Minibinder against 50S ribosomal protein L17

The target was 50S ribosomal protein L17 from Candidatus Nasuia deltocephalinicola.

Target sequence: MRHYFKFRSFGSSNSYRKSLFINLCNCLIKYEFLNIGLLKAKELKIFLEPIITISKNYSNFNFKFLYKKIKNIDTIFKLFKIIGPRYVFKNGGYLKIYKNGFRKGDNSSTCIISFV

Starting binder: MSIAEVLTKLVEKADLSPDNREILQAFVKELERIEKSGASKKEIIDLAEMAVEFLKQNGLYELARQLSKAVKQ

Structure prediction before any mutation:
């Protein structure tokens, strides 16, 4: 959609990858930790850090902004009710990546991404 | 009548923007889910109160009043 200029979407394929990424976001918010590949953890951190900052302040604008990004009421509820208030006095750095070196031989590294 | 059923009926009858309808339907689905999964009364009320606040902030004061009445029962 907003990606038209470089929009190489094959419809279901691109939408599927975005859906999987959002599912990872929802899981991270729900369980507050994930064991995943390092590159994906970095992507999650970059995506979610601004979202957590926004979740500190409930407003109609912030609610609709988060809904467009996440589309999951359960996740948005936890963001506004629990996660945002938890970090109200912190400016960024809500998520931390702990490298684990779990996978060998295929140049993948795994890590744990968790709330601080 | 469950809070999810009350909200369903309110959404069906109301003249809503597409954005507001989608979001309120998502609230309905989540309320239904937690009601069926055995969520505590507090959890259900807390989510429903977020829906009430959403209604208020979008100028849907009569819907907010009716949902709030159901929440307080």
């Amino acid at each position: 959609m907003r990606h038209y200029f470089k929009f190489r979407s094959f419809g279901s394929s691109n939408s599927y990858r975005k859906s999987l990424f959002i599912n990872l976001c929802n899981c991270l918010i729900k369980y507050e930790f994930l064991n995943i590949g390092l590159l994906k953890a970095k992507e999650l951190k970059i995506f979610l850090e601004p979202i957590i900052t926004i979740s500190k302040n409930y407003s109609n604008f912030n609610f609709k902004f988060l809904y467009k990004k996440i589309k999951n009421i359960d996740t948005i509820f936890k963001l506004f009710k629990i996660i945002g208030p938890r970090y109200v006095f912190k400016n960024g750095g809500y998520l931390k990546i702990y490298k684990n070196g779990f996978r060998k031989g295929d140049n993948s590294s795994t890590c744990i991404i968790s709330f601080v | 009548m469950s809070i999810a059923e009350v909200l369903t009926k309110l959404v069906e009858k109301a003249d809503l923007s597409p954005d507001n309808r989608e979001i309120l339907q998502a609230f309905v689905k989540e309320l239904e889910r937690i009601e069926k999964s055995g969520a505590s009364k507090k959890e259900i009320i807390d989510l429903a109160e977020m829906a009430v606040e959403f209604l208020k902030q979008n100028g849907l004061y009569e819907l907010a009043r009716q949902l709030s009445k159901a929440v307080k029962q």

All structures and binding effects described here came from computation, not from experiment.

1. Ala26Phe replaced a small residue on the binder's helix 2 that lay against target Tyr67 and Ile73. The design underperformed the starting binder by a wide margin in silico. It could not be placed reliably on the target, possibly because a space that suited a methyl group had no room for a ring.

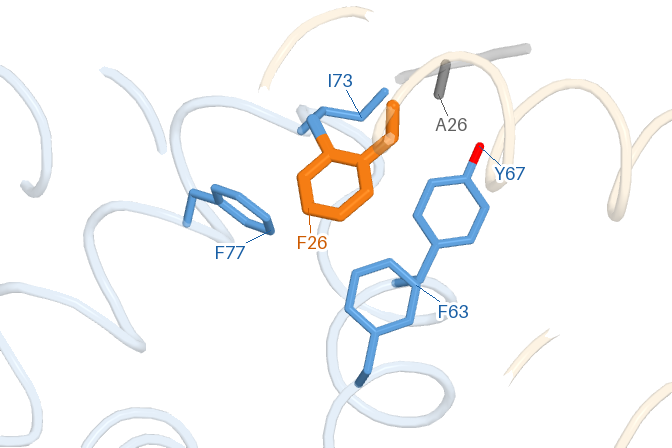
Ala26Phe with target Phe63, Tyr67, Ile73 and Phe77; close-ups show the old side chain in gray, the new in orange and target residues in blue. Throughout, dashed lines are the polar contacts of just the one model drawn; the text follows the consensus of the predictions, so the two can differ.

2. Glu30His changed a helix 2 residue that touched target Ile73 and sat near the like charge of target Asp74. The replacement was expected to hurt badly. No dependable complex emerged, which suggested that removing the charge repulsion was not enough when a ring took the place of the acid.

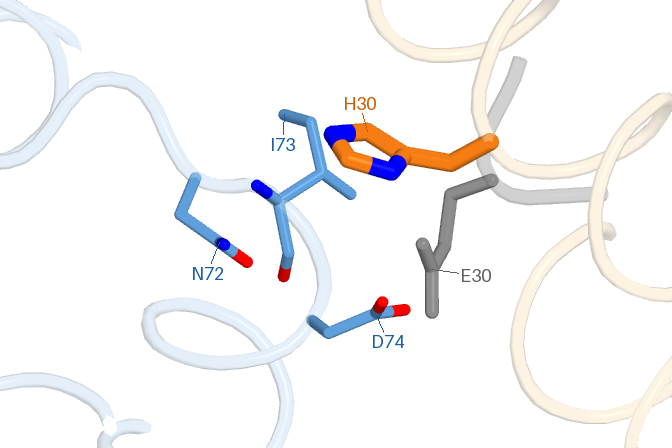
Glu30His with target Asn72, Ile73 and Asp74.

3. Glu30Trp replaced the same glutamate, beside target Ile73 and Asp74. Predicted affinity fell far below that of the starting binder. The binding mode was again uncertain, and taken with histidine, this pointed to a position that accommodated aromatic side chains poorly.

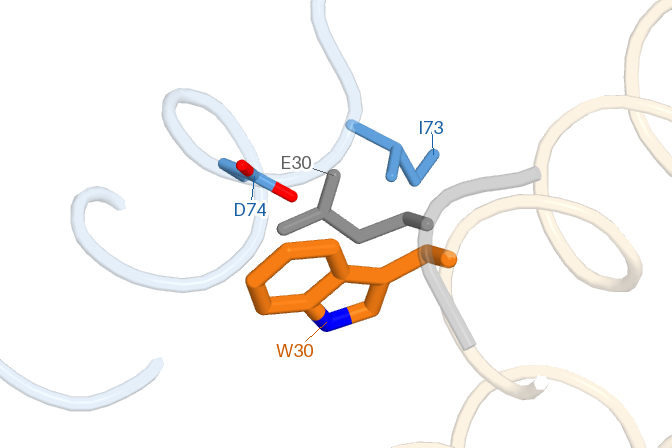
Glu30Trp with target Ile73 and Asp74.

4. Phe54Gly removed a helix 3 ring that rested on target Phe63 and Lys64. This was expected to reduce affinity sharply. The binder adopted a different pose, with Gly54 only grazing target Leu20 and Asn23. Glycine probably left a hydrophobic gap, and its flexibility may also have weakened the helix.

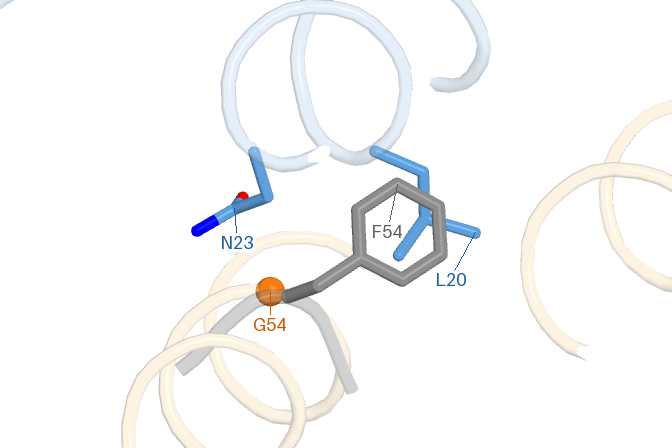
Phe54Gly with target Leu20 and Asn23, the old binder laid onto the new pose.

5. Gln57Met exchanged a helix 3 amide that touched target Asn60. The design outperformed the starting binder in silico and became the running best. Met57 reached target Tyr58 and Ser59 as well as Asn60, while binder Met50 gained contact with target Tyr58 and binder Glu53 formed a salt bridge with target Lys81. A flexible nonpolar chain likely settled against the tyrosine-bearing loop better than an amide did.

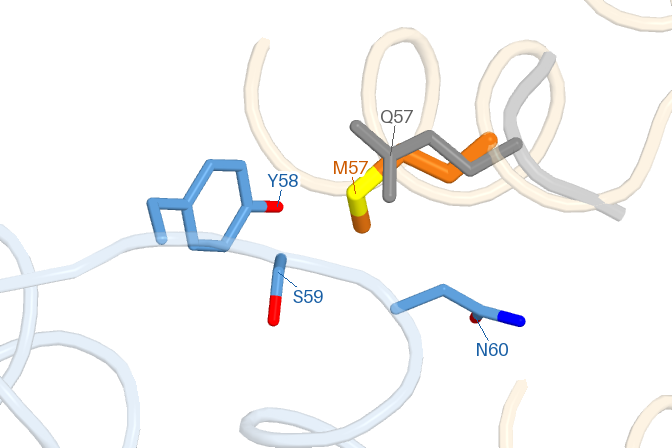
Gln57Met with target Tyr58, Ser59 and Asn60.

6. Glu30Thr+Met50Phe altered the glutamate near target Ile73 and Asp74, and a helix 3 methionine touching target Tyr58, Phe63, Phe77 and Lys81. The pair was expected to enhance affinity and joined Met57 in the running best. Thr30 kept the Ile73 contact without the like charge, and Phe50 added target Ile76 to the methionine's partners. Binder Arg33 gained a salt bridge to target Asp74, and binder Glu53 a hydrogen bond to target Tyr58. Charge relief and fuller hydrophobic packing were both plausible causes, but neither replacement was tested alone.

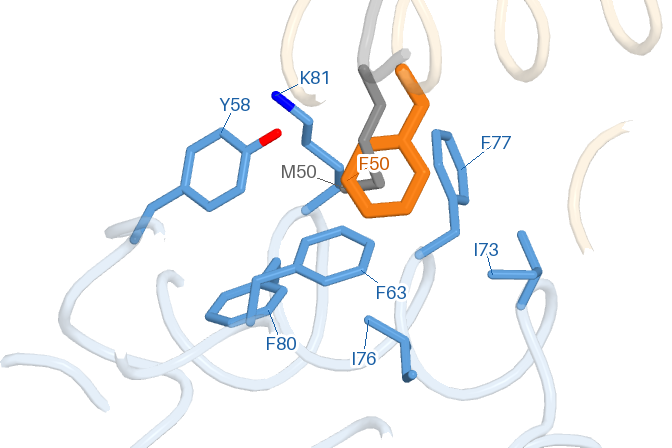
Met50Phe with target Tyr58, Phe63, Ile76, Phe77, Lys81 and nearby residues.

7. Asn20Ser+Phe27Trp changed two helix 2 residues: the asparagine hydrogen-bonded to target Lys64, and the phenylalanine met target Phe63 and Ile73. In silico, the design underperformed the running best. Trp27 kept both partners, but Ser20 scarcely reached Lys64, and binder Glu53 lost its hydrogen bond to target Tyr58. These polar losses may have outweighed new contacts elsewhere with target Phe77 and Phe80.

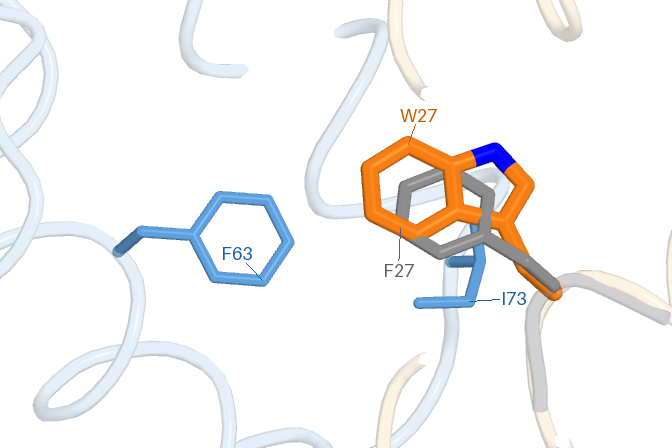
Phe27Trp with target Phe63 and Ile73.

8. Phe27Ser+Phe50Ile replaced the ring against target Phe63 and Ile73 and the ring among target Tyr58, Phe63, Ile76, Phe77 and Lys81. A large loss of affinity was predicted. Ser27 only brushed Ile73, Ile50 retained just Phe77, and binder Asp19, Ile23 and Ala26 lost their respective contacts with target Lys64, Phe63 and Ile73. This particular pair appeared to loosen helix 2 from the target.

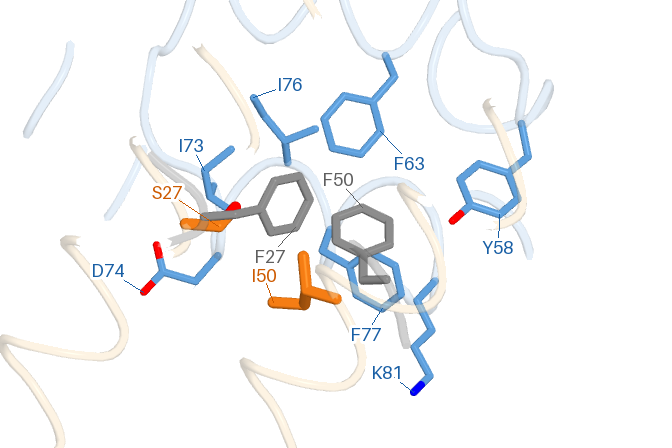
Phe27Ser+Phe50Ile with target residues including Tyr58, Phe63, Ile73 and Phe77.

9. Ile23Lys+Ala26Lys changed neighbors on helix 2, the first touching target Phe63, Lys64 and Tyr67, the second target Tyr67 and Ile73. Together they were expected to hurt severely. No trustworthy arrangement was found. Long, positive side chains probably suited neither this largely nonpolar surface nor the target lysines flanking it.

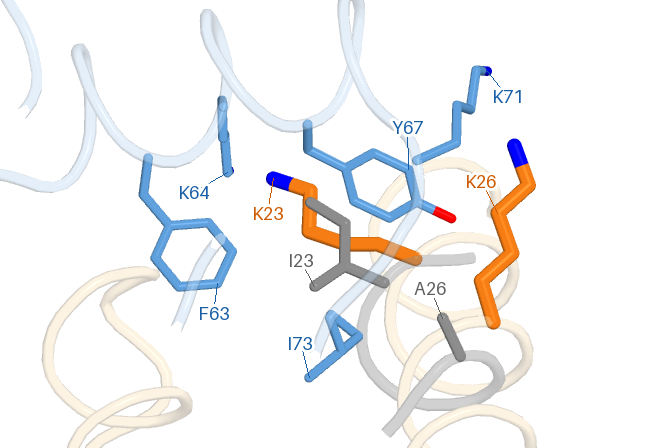
Ile23Lys+Ala26Lys laid onto the earlier design's pose, with target Phe63, Lys64, Tyr67, Lys71 and Ile73.

10. Glu32Gln neutralized a helix 2 residue that had no lasting contact with the target. Predicted affinity stayed about level, and the running best was kept. Gln32 also found no steady partner, so its charge likely mattered little to the interface.

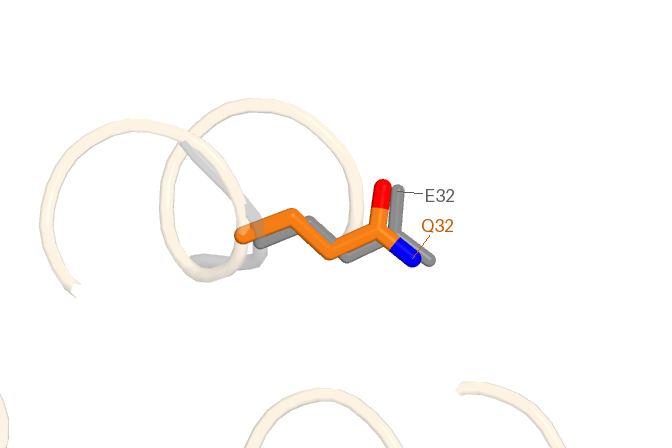
Glu32Gln, with no target residue close enough to draw.

11. Phe54Ile put a branched aliphatic chain in place of the ring on target Phe63 and Lys64. The design roughly matched the running best in silico and was not adopted. Ile54 held only Phe63. Elsewhere, binder Glu22 gained a hydrogen bond to target Tyr67, and binder Phe50 traded target Lys81 for Ile73. Set beside glycine, this suggested that position 54 needed hydrophobic bulk but not necessarily a ring.

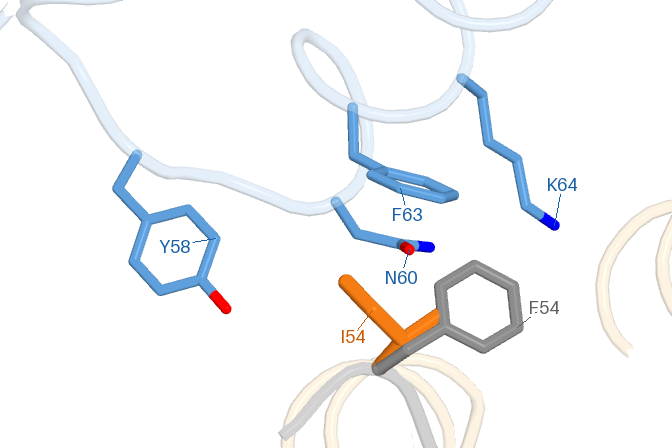
Phe54Ile with target Tyr58, Asn60, Phe63 and Lys64.

12. Glu53Asp shortened a helix 3 acid that leaned on target Tyr58, hydrogen-bonded to it and paired with target Lys81. The replacement was expected neither to help nor to hurt, and glutamate stayed. Asp53 lost the hydrogen bond but kept the tyrosine contact and the salt bridge, which apparently sufficed.

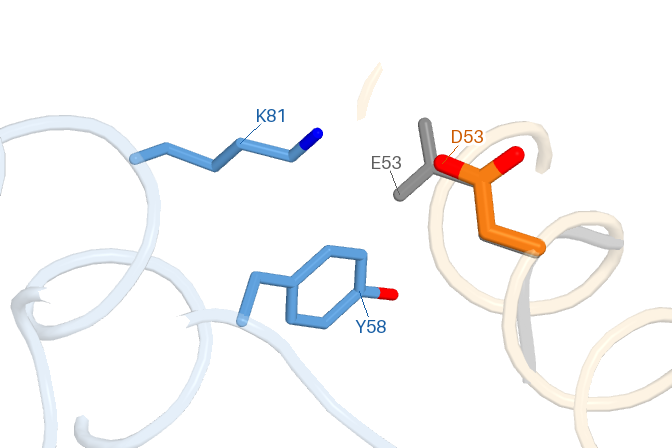
Glu53Asp with target Tyr58 and Lys81.

13. Arg33Lys swapped the helix 2 residue that formed a salt bridge with target Asp74. Little change in affinity was predicted, so arginine remained. Lys33 made the same bridge, suggesting that either positive group could serve.

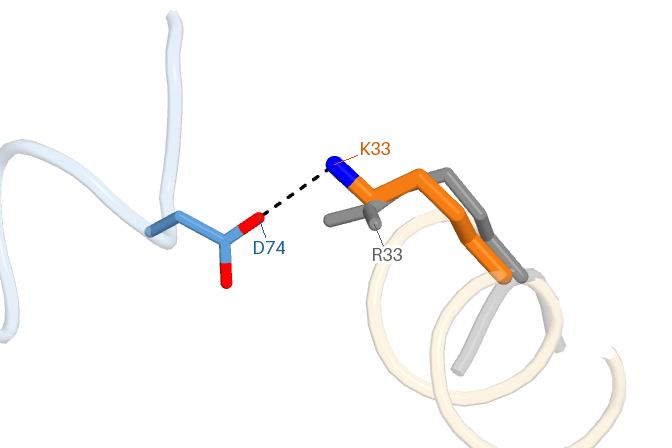
Arg33Lys with target Asp74.

14. Arg33Tyr+Phe50Arg replaced both the partner of target Asp74 and the ring surrounded by target Tyr58, Phe63, Ile76, Phe77 and Lys81. The design fell far behind the running best in silico, and its position on the target was unresolved. Giving up the salt bridge, forcing a charge into a hydrophobic patch, or both could have been responsible.

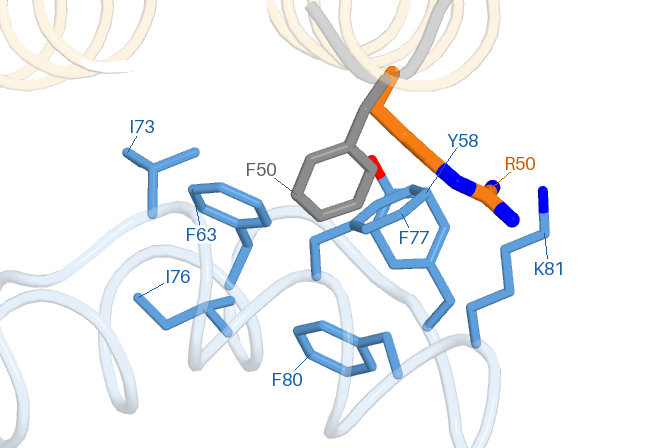
Phe50Arg with target Tyr58, Phe63, Ile76, Phe77, Lys81 and nearby residues.

15. Asp46Tyr+Met57Phe introduced rings on helix 3, where the aspartate touched target Phe77 and the methionine touched target Tyr58, Ser59, Asn60 and Phe63. Computed affinity hardly moved, and neither replacement was carried forward. Tyr46 stayed on Phe77, and Phe57 kept the methionine's partners except Phe63. The extra bulk seemed to find no new surface to cover.

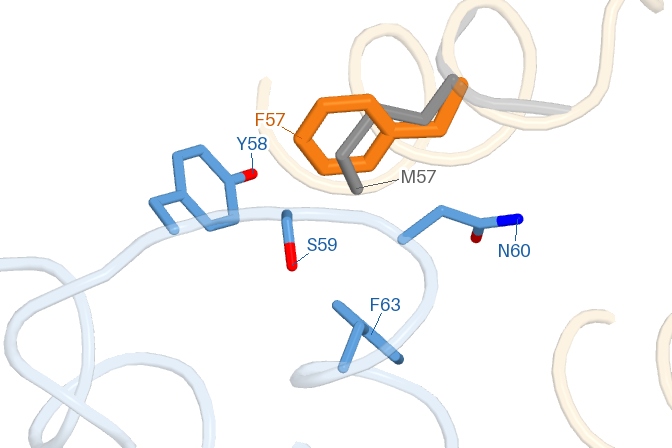
Met57Phe with target Tyr58, Ser59, Asn60 and Phe63.

16. Glu53Phe replaced the acid that engaged target Tyr58 and Lys81. It was expected to reduce affinity. Phe53 still lay against Tyr58 but made neither the hydrogen bond nor the salt bridge, and binder Asp46 lost touch with target Phe77. Because aspartate had been tolerated, the missing negative charge was the likeliest cause.

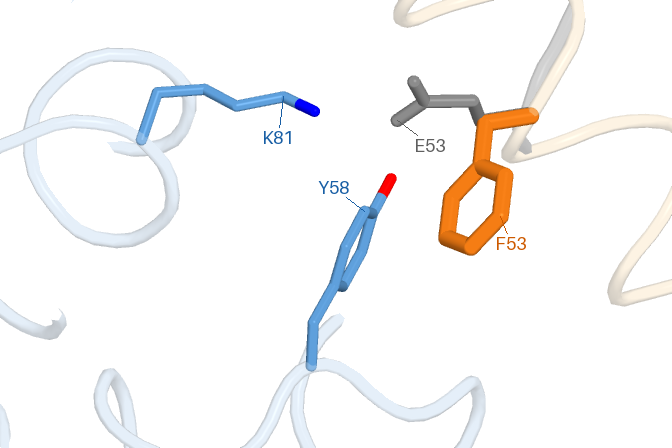
Glu53Phe with target Tyr58 and Lys81.

17. Phe27Gln+Phe50Leu again replaced the ring on target Phe63 and Ile73 and the ring among target Tyr58, Phe63, Ile76, Phe77 and Lys81. In silico, the design was about even with the running best, which was retained. Gln27 touched Ile73, Leu50 touched Phe63 and Phe77, and binder Leu47 gained contact with Phe77. This pair may have filled the space better than serine and isoleucine, though the contacts did not explain why losing both rings cost so little.

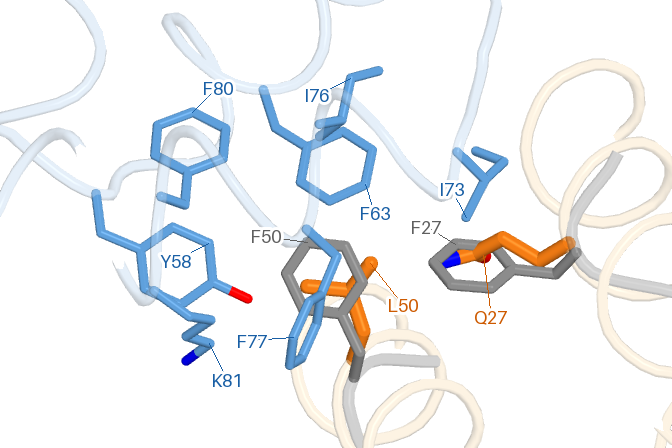
Phe27Gln+Phe50Leu with target residues including Tyr58, Phe63, Ile73 and Phe77.

18. Asp46Glu lengthened the helix 3 acid lying against target Phe77. No appreciable effect on affinity was expected, and aspartate was kept. Glu46 made only glancing contact with Phe77, which suggested that this interaction contributed little.

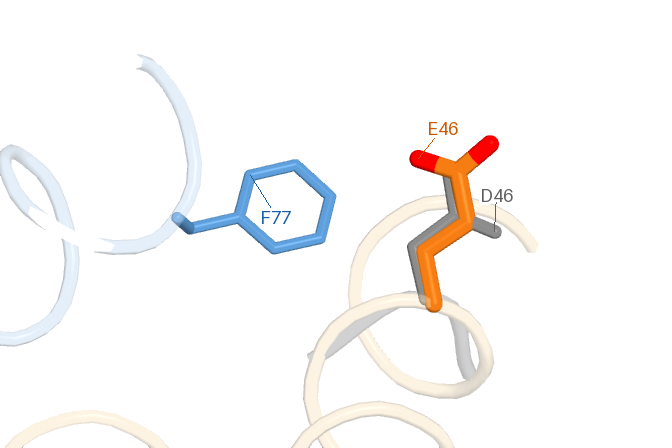
Asp46Glu with target Phe77.

The best overall was design 6, carrying Glu30Thr+Met50Phe+Gln57Met. It far outperformed the starting binder in silico, and its interface was predicted with confidence.

Final binder: MSIAEVLTKLVEKADLSPDNREILQAFVKTLERIEKSGASKKEIIDLAEFAVEFLKMNGLYELARQLSKAVKQ

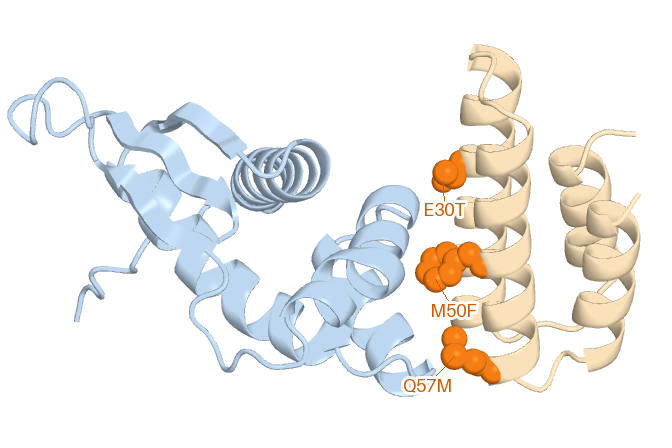
The final complex, with the target in pale blue, the binder in pale orange and side chains that differ from the start as orange spheres.

The predictions favored a binder that covered target Tyr58, Phe63, Tyr67, Ile73 and Phe77 with nonpolar side chains. On binder helix 3, that meant phenylalanine at 50, phenylalanine or isoleucine at 54, and a hydrophobic residue such as methionine at 57. On helix 2, it meant Ile23, a small Ala26, Phe27 and a compact, uncharged Thr30, although Gln27 was tolerated together with Leu50. Around this core, the favored designs kept an acid at 53 for target Lys81, a positive residue at 33 for target Asp74, and Asn20 for target Lys64. The predictions argued against rings at binder positions 26, 30 and 53, glycine at 54, Ser27 paired with Ile50, and combinations that put positive charge at 23 and 26 or at 50.